# Minibinder mutations against the Salmonella right origin-binding protein

The target was the right origin-binding protein of Salmonella enterica, possibly a single domain of it. The site was a mostly helical surface with adjoining loops, combining aromatic, aliphatic and charged side chains.

Target sequence: MINIFIWIDKHIEQKITVADIVKISGYSKRHLHNIFVQHSGKAVAEYIRLKKLQRASFFLKLTNLSVIEISERFNFDSPQTFSQVFKKYYAMTPMDYRKSTQWGKNIFFKDPSKKITSFMIL

Starting binder, 83 residues: SEEEQIEVIELLIDLLDYMDEEPELFSEAGKKELKELIDIIDKEHSIEKSKREYAGDNKELNELMEKLMRKYYERLERERRRQ

Here is the predicted structure of the unmutated complex.
Amino acid sequence: MINIFIWIDKHIEQKITVADIVKISGYSKRHLHNIFVQHSGKAVAEYIRLKKLQRASFFLKLTNLSVIEISERFNFDSPQTFSQVFKKYYAMTPMDYRKSTQWGKNIFFKDPSKKITSFMIL
Amino acid sequence: SEEEQIEVIELLIDLLDYMDEEPELFSEAGKKELKELIDIIDKEHSIEKSKREYAGDNKELNELMEKLMRKYYERLERERRRQ
Repeated sequence: MINIFIWIDKHIEQKITVADIVKISGYSKRHLHNIFVQHSGKAVAEYIRLKKLQRASFFLKLTNLSVIEISERFNFDSPQTFSQVFKKYYAMTPMDYRKSTQWGKNIFFKDPSKKITSFMIL
Repeated sequence: SEEEQIEVIELLIDLLDYMDEEPELFSEAGKKELKELIDIIDKEHSIEKSKREYAGDNKELNELMEKLMRKYYERLERERRRQ
């Protein structure tokens, strides 16, 4: 039996649809919805998008890849879409995040009441 | 929170795997910041673990932290041998 979350992590740089998850898991869409809501508080598609943003945030800190290259690597429709979604969740543009000393901000939140401040370690 | 620590540690483990797969993408400045982040998380985990002596232990968190540090030190040793 495959672990869906490990599979997503291994394929996060590819386009992932709910249908892909249904196919590899054999679970119904309804069952997948329940699994992901219990695990993360998010629907399947939102979970995947947030996971991609999290990985992108670390690439912004750790690599010299451009914002455009990172957007393409994680399958956003455009760099503008990437920047808008990133700003929605991280409260700053990808370029501002790269220049900042902030790390680990906006880790997955299972419960909206647990909106935790950043891991401002540095 | 322990749940947030678990998520960060899992992500750091994945990032170390990325660095092994595509080492040319990662800058020296980025590697330095990653080291500082790992050192801080390791220190925070050690402090919290000592405080939980009678409050119960988070086995999942401890196992993940051990895995992170193992992968990190194995990577450092591989880099040292290349020189």

All structures and outcomes here were computed, and none was verified by measurement. Each variant was made from the template, the best design up to that point, and compared with it.

## Phe26Leu/Ser27Tyr/Glu33Trp/Leu37Phe

Relative to the template, Phe26Leu/Ser27Tyr/Glu33Trp/Leu37Phe was predicted to bind far worse. Binder loop residue Phe26 had rested on target Leu62 and Thr63, with Ser27 at the interface's edge. In helix 2, Glu33 and Leu37 had met target Trp103. The variant could not be placed reliably, so no single mutation could be blamed, and the template stayed.

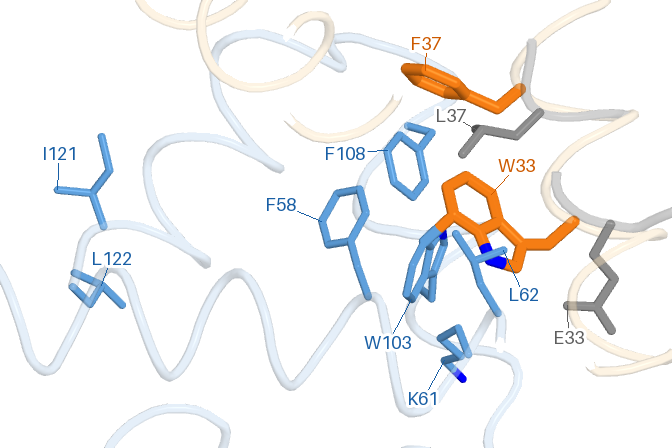
Glu33Trp and Leu37Phe near target Phe58, Leu62 and Trp103, with old side chains gray, new ones orange and target residues blue. Throughout, dashed lines are the polar contacts of just the one model drawn; the text counts only contacts that most of the models share.

## Leu25Ile

Predicted binding after Leu25Ile was stronger. In the binder loop, leucine had contacted target Leu65. Isoleucine kept that contact, reached target Thr63 and formed a backbone hydrogen bond with target Asn64. Branching nearer the backbone may have helped seat the loop. This variant became the template.

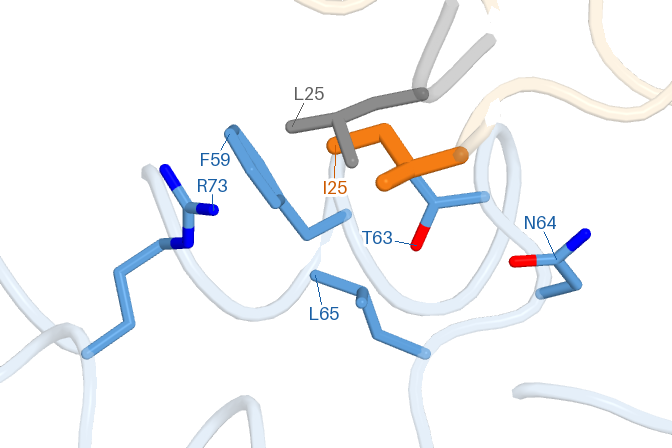
Leu25Ile beside target Thr63, Asn64 and Leu65.

## Leu11Met/Leu12Phe/Leu15Trp/Ile40Trp

When introduced, Leu11Met/Leu12Phe/Leu15Trp/Ile40Trp had little predicted effect on binding. In binder helix 1, Met11 kept target Gln54 and Phe58 but lost Arg55, while Trp15 kept target Phe58 and Leu62 but lost Phe59. Phe12 gained target Phe119, and position 40 in helix 2 stayed clear of the target. Gains and losses may have cancelled, and the mutations were not kept.

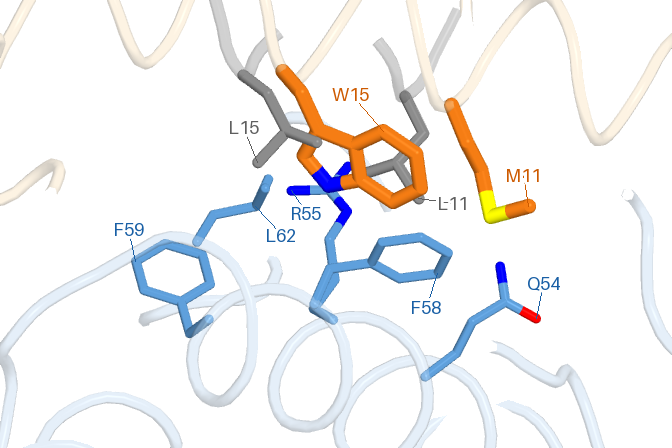
Leu15Trp and Leu11Met with target Gln54, Arg55, Phe58, Phe59 and Leu62.

## Glu3Gln/Ser27Thr/Glu48Met

Against the template, Glu3Gln/Ser27Thr/Glu48Met was predicted to bind better. Binder Thr27 retained serine's backbone hydrogen bond to target Leu62 and also nestled against target Thr63 and Asn64. Positions 3 and 48, in helices 1 and 2, made no lasting contact before or after. Threonine's extra methyl group offered a plausible explanation, though it was not tested alone. All three mutations were carried forward.

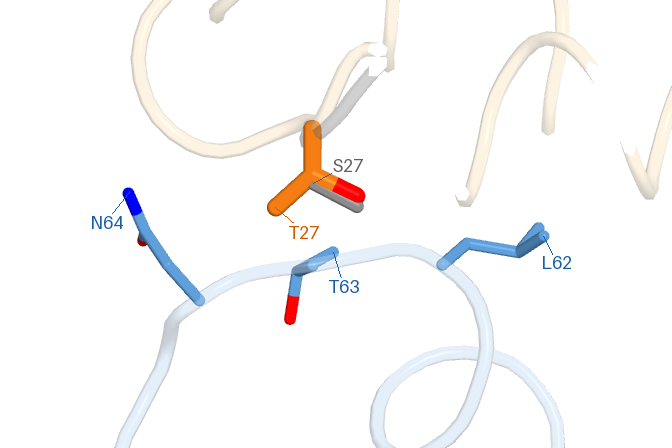
Ser27Thr alongside target Leu62, Thr63 and Asn64.

## Leu15Lys

Binding after Leu15Lys was predicted to be far weaker. From binder helix 1, leucine had sat against target Phe58, Phe59 and Leu62. With lysine, no dependable binding arrangement emerged. Burying a charge in this hydrophobic patch was likely costly, whereas the earlier variant with uncharged tryptophan had been tolerated. Leu15 stayed.

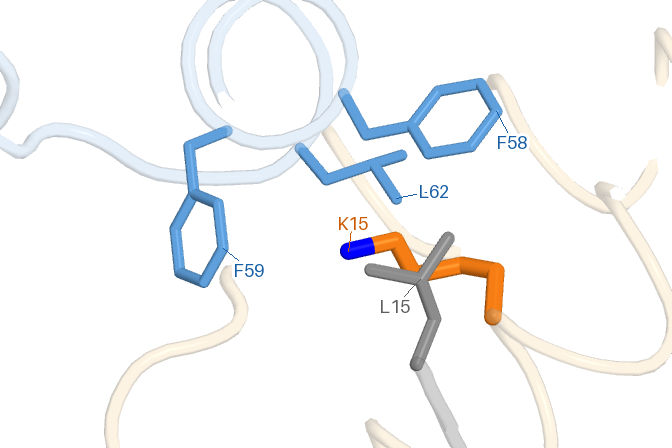
Leu15Lys facing target Phe58, Phe59 and Leu62.

## Val8Phe/Glu10Gln/Tyr18Glu/His45Tyr

In this binder, Val8Phe/Glu10Gln/Tyr18Glu/His45Tyr improved predicted binding. In helix 1, Val8 had only grazed the target, but Phe8 reached target Phe58 and Phe119. Gln10 removed a negative charge near target Asp9.

Binder Glu18 gave up tyrosine's hydrogen bonds to target Glu13 and Arg55 and its contact with Phe59. It formed a salt bridge with target Arg73, despite lying near the like-charged Glu13. Position 45 in helix 2 remained out of contact. Aromatic packing and better charge matching may both have helped, and all four mutations entered the template.

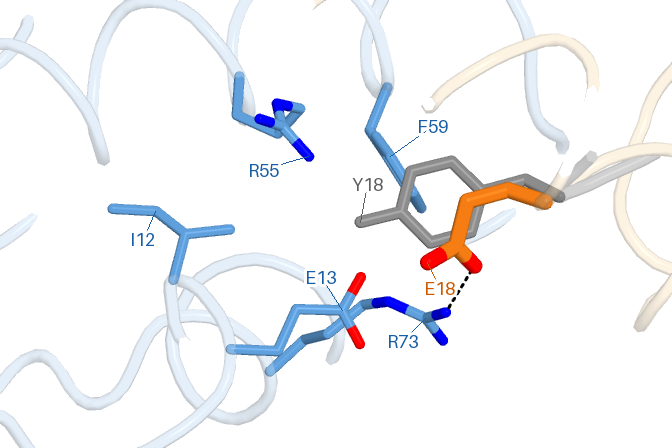
Tyr18Glu among target Glu13, Arg55, Phe59 and Arg73.

## Glu33Leu

Compared with the template, Glu33Leu was expected to bind about the same. Leucine in binder helix 2 still lay against target Trp103 but could not make glutamate's hydrogen bond to it. Elsewhere, binder Asp14 gained a salt bridge with target Lys10. The lost bond appeared dispensable, but the template was unchanged.

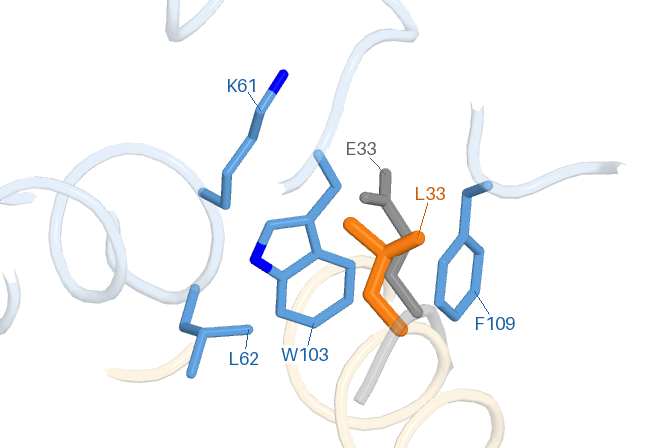
Glu33Leu next to target Lys61 and Trp103.

## Glu33Arg

Modelled binding after Glu33Arg was about the same. Arginine also leaned on target Trp103 and hydrogen bonded to the backbone of target Lys61, while bringing two positive charges together. With negative, neutral and positive side chains faring alike, charge seemed to matter little here. Glu33 was retained.

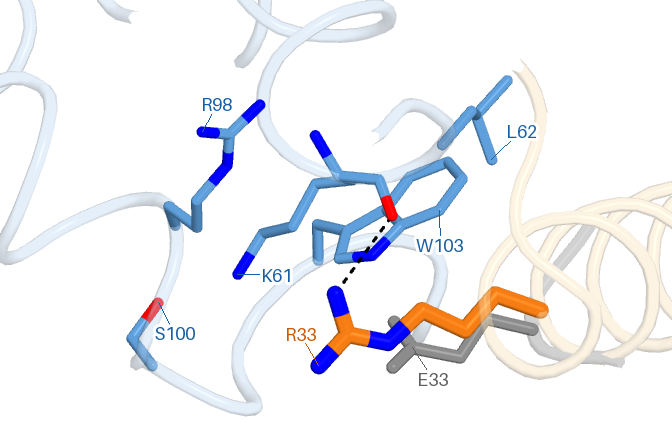
Glu33Arg near target Lys61 and Trp103.

## Phe8Leu/Ile25Leu/Thr27Ala/Ile41Glu

Together, Phe8Leu/Ile25Leu/Thr27Ala/Ile41Glu greatly impaired predicted binding. Binder Leu8 lost target Phe58 and Phe119, Leu25 lost target Thr63, and Ala27 lost its packing against target Thr63 and Asn64. Position 41 in helix 2 went from marginal contact to none. The loop's backbone hydrogen bonds survived, suggesting that they could not make up for reduced side-chain packing. The variant was dropped.

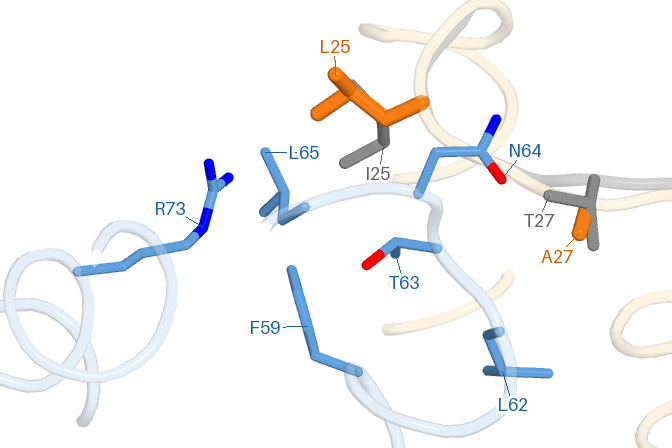
Ile25Leu and Thr27Ala with target Leu62, Thr63, Asn64 and Leu65.

## Phe26Leu

Relative to the template, Phe26Leu was predicted to bind far worse. The smaller side chain kept target Leu62 but lost Thr63. Despite some new contacts elsewhere, binder Leu15 also lost target Leu62, and binder Ile25 lost its backbone hydrogen bond to target Asn64. The ring apparently helped position its neighbours, and this mutation may have contributed to the first variant's result. Phe26 stayed.

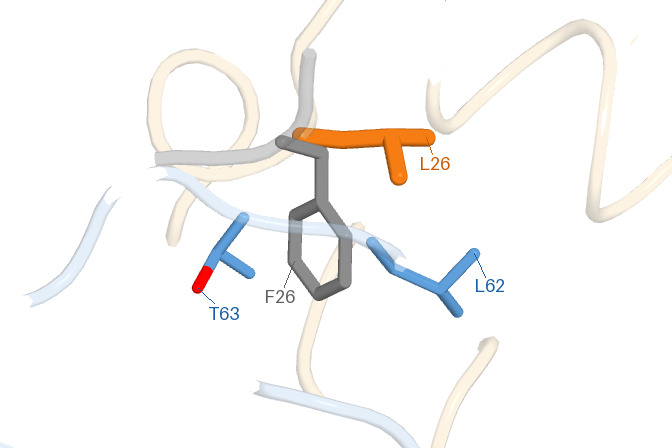
Phe26Leu against target Leu62 and Thr63.

## Ile40Lys/Glu44Asp/Lys51Arg

Predicted binding after Ile40Lys/Glu44Asp/Lys51Arg was essentially unchanged. None of these binder helix 2 positions had held a steady contact. Lys40 now touched target Thr117, Asp44 touched target Met120 and Ile121, and Arg51 stayed clear. Meanwhile, binder Glu33 lost its packing with target Trp103. The added contacts brought no evident net benefit, and the template stood.

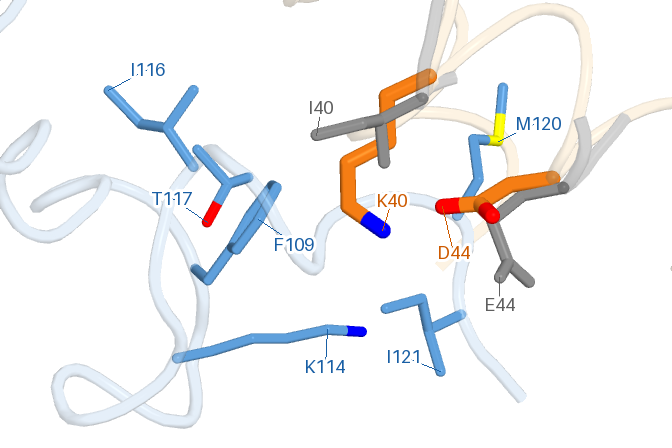
Glu44Asp and Ile40Lys near target Thr117, Met120 and Ile121.

## Ile25Leu

On its own, Ile25Leu impaired predicted binding. Binder Leu25 kept target Leu65 but lost the Thr63 contact and the backbone hydrogen bond to Asn64. This mirrored the earlier gain and suggested that shape mattered, since the two residues are isomers. Ile25 was kept.

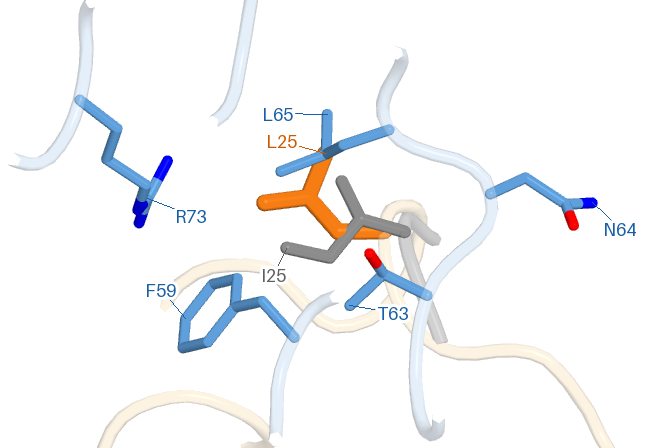
Ile25Leu beside target Thr63, Asn64 and Leu65.

## Asp14Ser

Against the template, Asp14Ser was expected to bind better. In binder helix 1, aspartate had formed a salt bridge with target Arg55. Serine instead hydrogen bonded to target Asp9, and binder Gln10 also gained a hydrogen bond and closer contact with that residue. Replacing a negative charge near Asp9 with a hydrogen-bond donor apparently outweighed the lost bridge. This variant became the template.

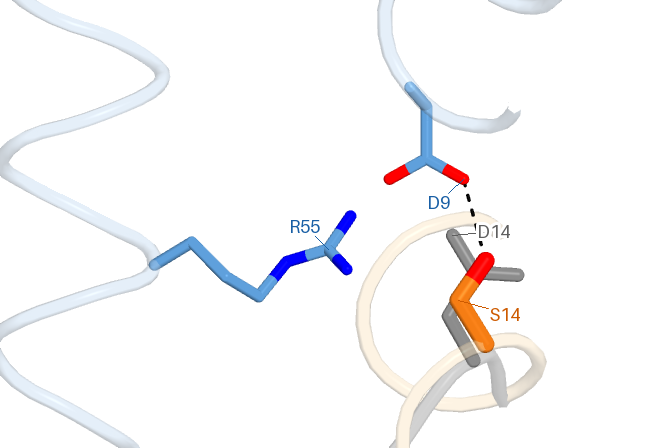
Asp14Ser with target Asp9 and Arg55.

## Phe8Leu/Gln10Met/Ile41Val

Binding after Phe8Leu/Gln10Met/Ile41Val was predicted to be weaker. Binder Leu8 kept target Phe119 but lost Phe58 and Met120. Met10 kept target Ile6 but lost the hydrogen bond to Asp9, and the shorter Val41 no longer reached target Ile116. Any of these losses could have contributed, and the mutations were discarded.

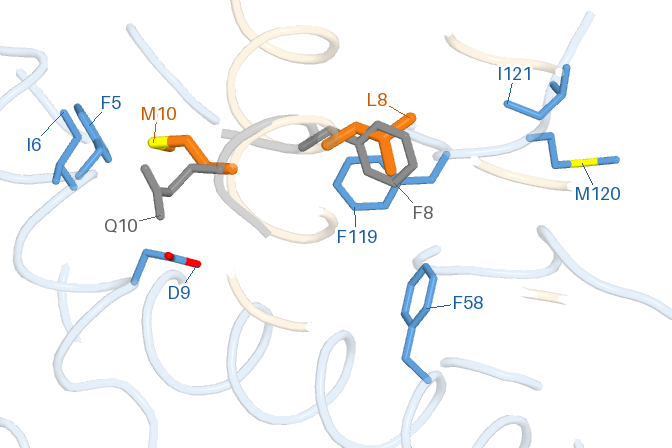
Phe8Leu and Gln10Met with target Ile6, Asp9, Phe58, Phe119 and Met120.

## Glu22Leu/Gly30Gln/Leu37Ser

When introduced, Glu22Leu/Gly30Gln/Leu37Ser severely impaired predicted binding. Binder loop residue Glu22 had paired with target Arg73. In helix 2, Gly30 had skimmed target Lys61 and Leu62, and Leu37 had contacted target Phe119. No trustworthy complex was obtained. A lost salt bridge, crowding at position 30 and lost hydrophobic contact were all possible causes. The template remained.

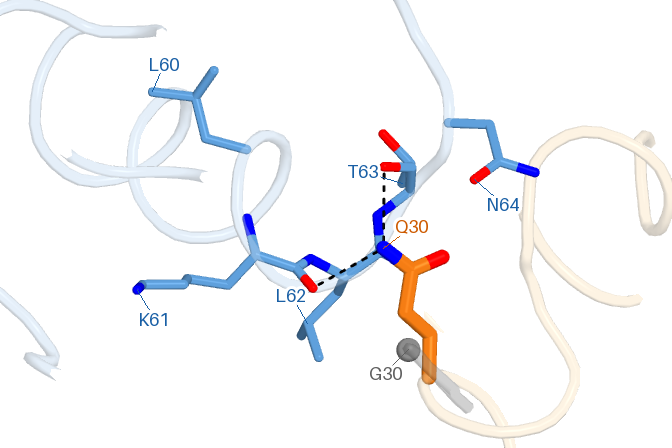
Gly30Gln near target Lys61, Leu62 and Thr63.

## Gln3Glu/Gln5Glu/Glu7Asp/Glu24Pro

Compared with the template, Gln3Glu/Gln5Glu/Glu7Asp/Glu24Pro was predicted to bind worse. In binder helix 1, Glu3 still met target His39, but Glu5 lost target Met120. Asp7 kept hydrogen bonds to target His39 and Tyr47 but lost the Phe5 contact and Lys51 salt bridge, perhaps through its shorter reach. Loop residue Pro24 lost a marginal contact with target Asn64. The binder also shifted, breaking its Glu22 bridge to target Arg73, so the cause could not be isolated. The mutations were not adopted.

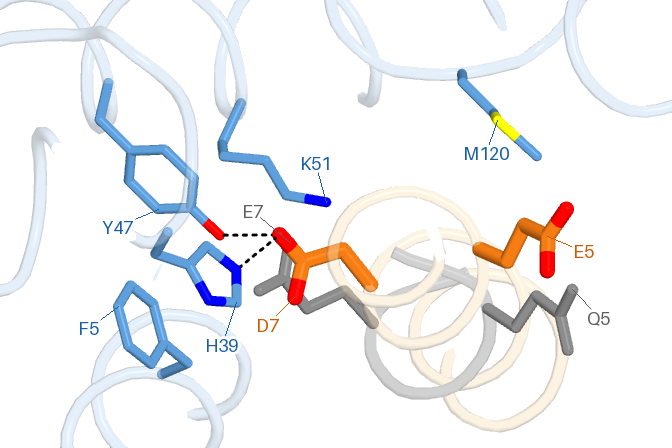
Glu7Asp and Gln5Glu with target Phe5, His39, Tyr47, Lys51 and Met120.

## The resulting design

The best design was the Asp14Ser variant, carrying Glu3Gln/Val8Phe/Glu10Gln/Asp14Ser/Tyr18Glu/Leu25Ile/Ser27Thr/His45Tyr/Glu48Met. It was predicted to bind far better than the starting binder, with a confidently modelled interface.

Final sequence: SEQEQIEFIQLLISLLDEMDEEPEIFTEAGKKELKELIDIIDKEYSIMKSKREYAGDNKELNELMEKLMRKYYERLERERRRQ

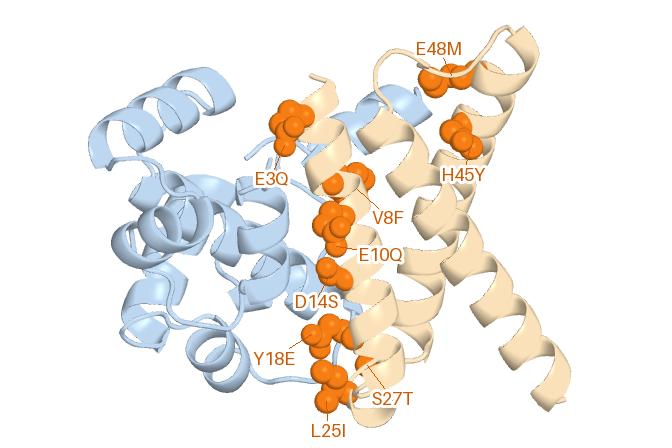
The final complex, with the target pale blue, the binder pale orange and side chains that differ from the start as orange spheres.

## What this target wants from a binder

The predictions favored hydrophobic side chains over target Phe58, Phe59, Leu62 and Phe119, supplied by binder Phe8, Leu11, Leu15, Leu34 and Leu37. Along target residues 62 to 65, they favored a closely fitted binder loop with beta-branched Ile25, aromatic Phe26 and probably Thr27.

At the polar margins, the preferred design placed neutral hydrogen-bond donors at binder positions 10 and 14, facing target Asp9. Binder Glu7 paired with target Lys51, and Glu18 and Glu22 with target Arg73. Of these polar choices, only Ser14 was tested alone. Binder position 33 accepted varied chemistry, and extra contacts from positions 40 and 44 brought no evident gain.

The predictions argued against lysine at binder position 15, leucine at 25 or 26, and aspartate at 14. Shrinking Phe8 or Glu7 also looked unfavorable, although that evidence came only from combined mutations.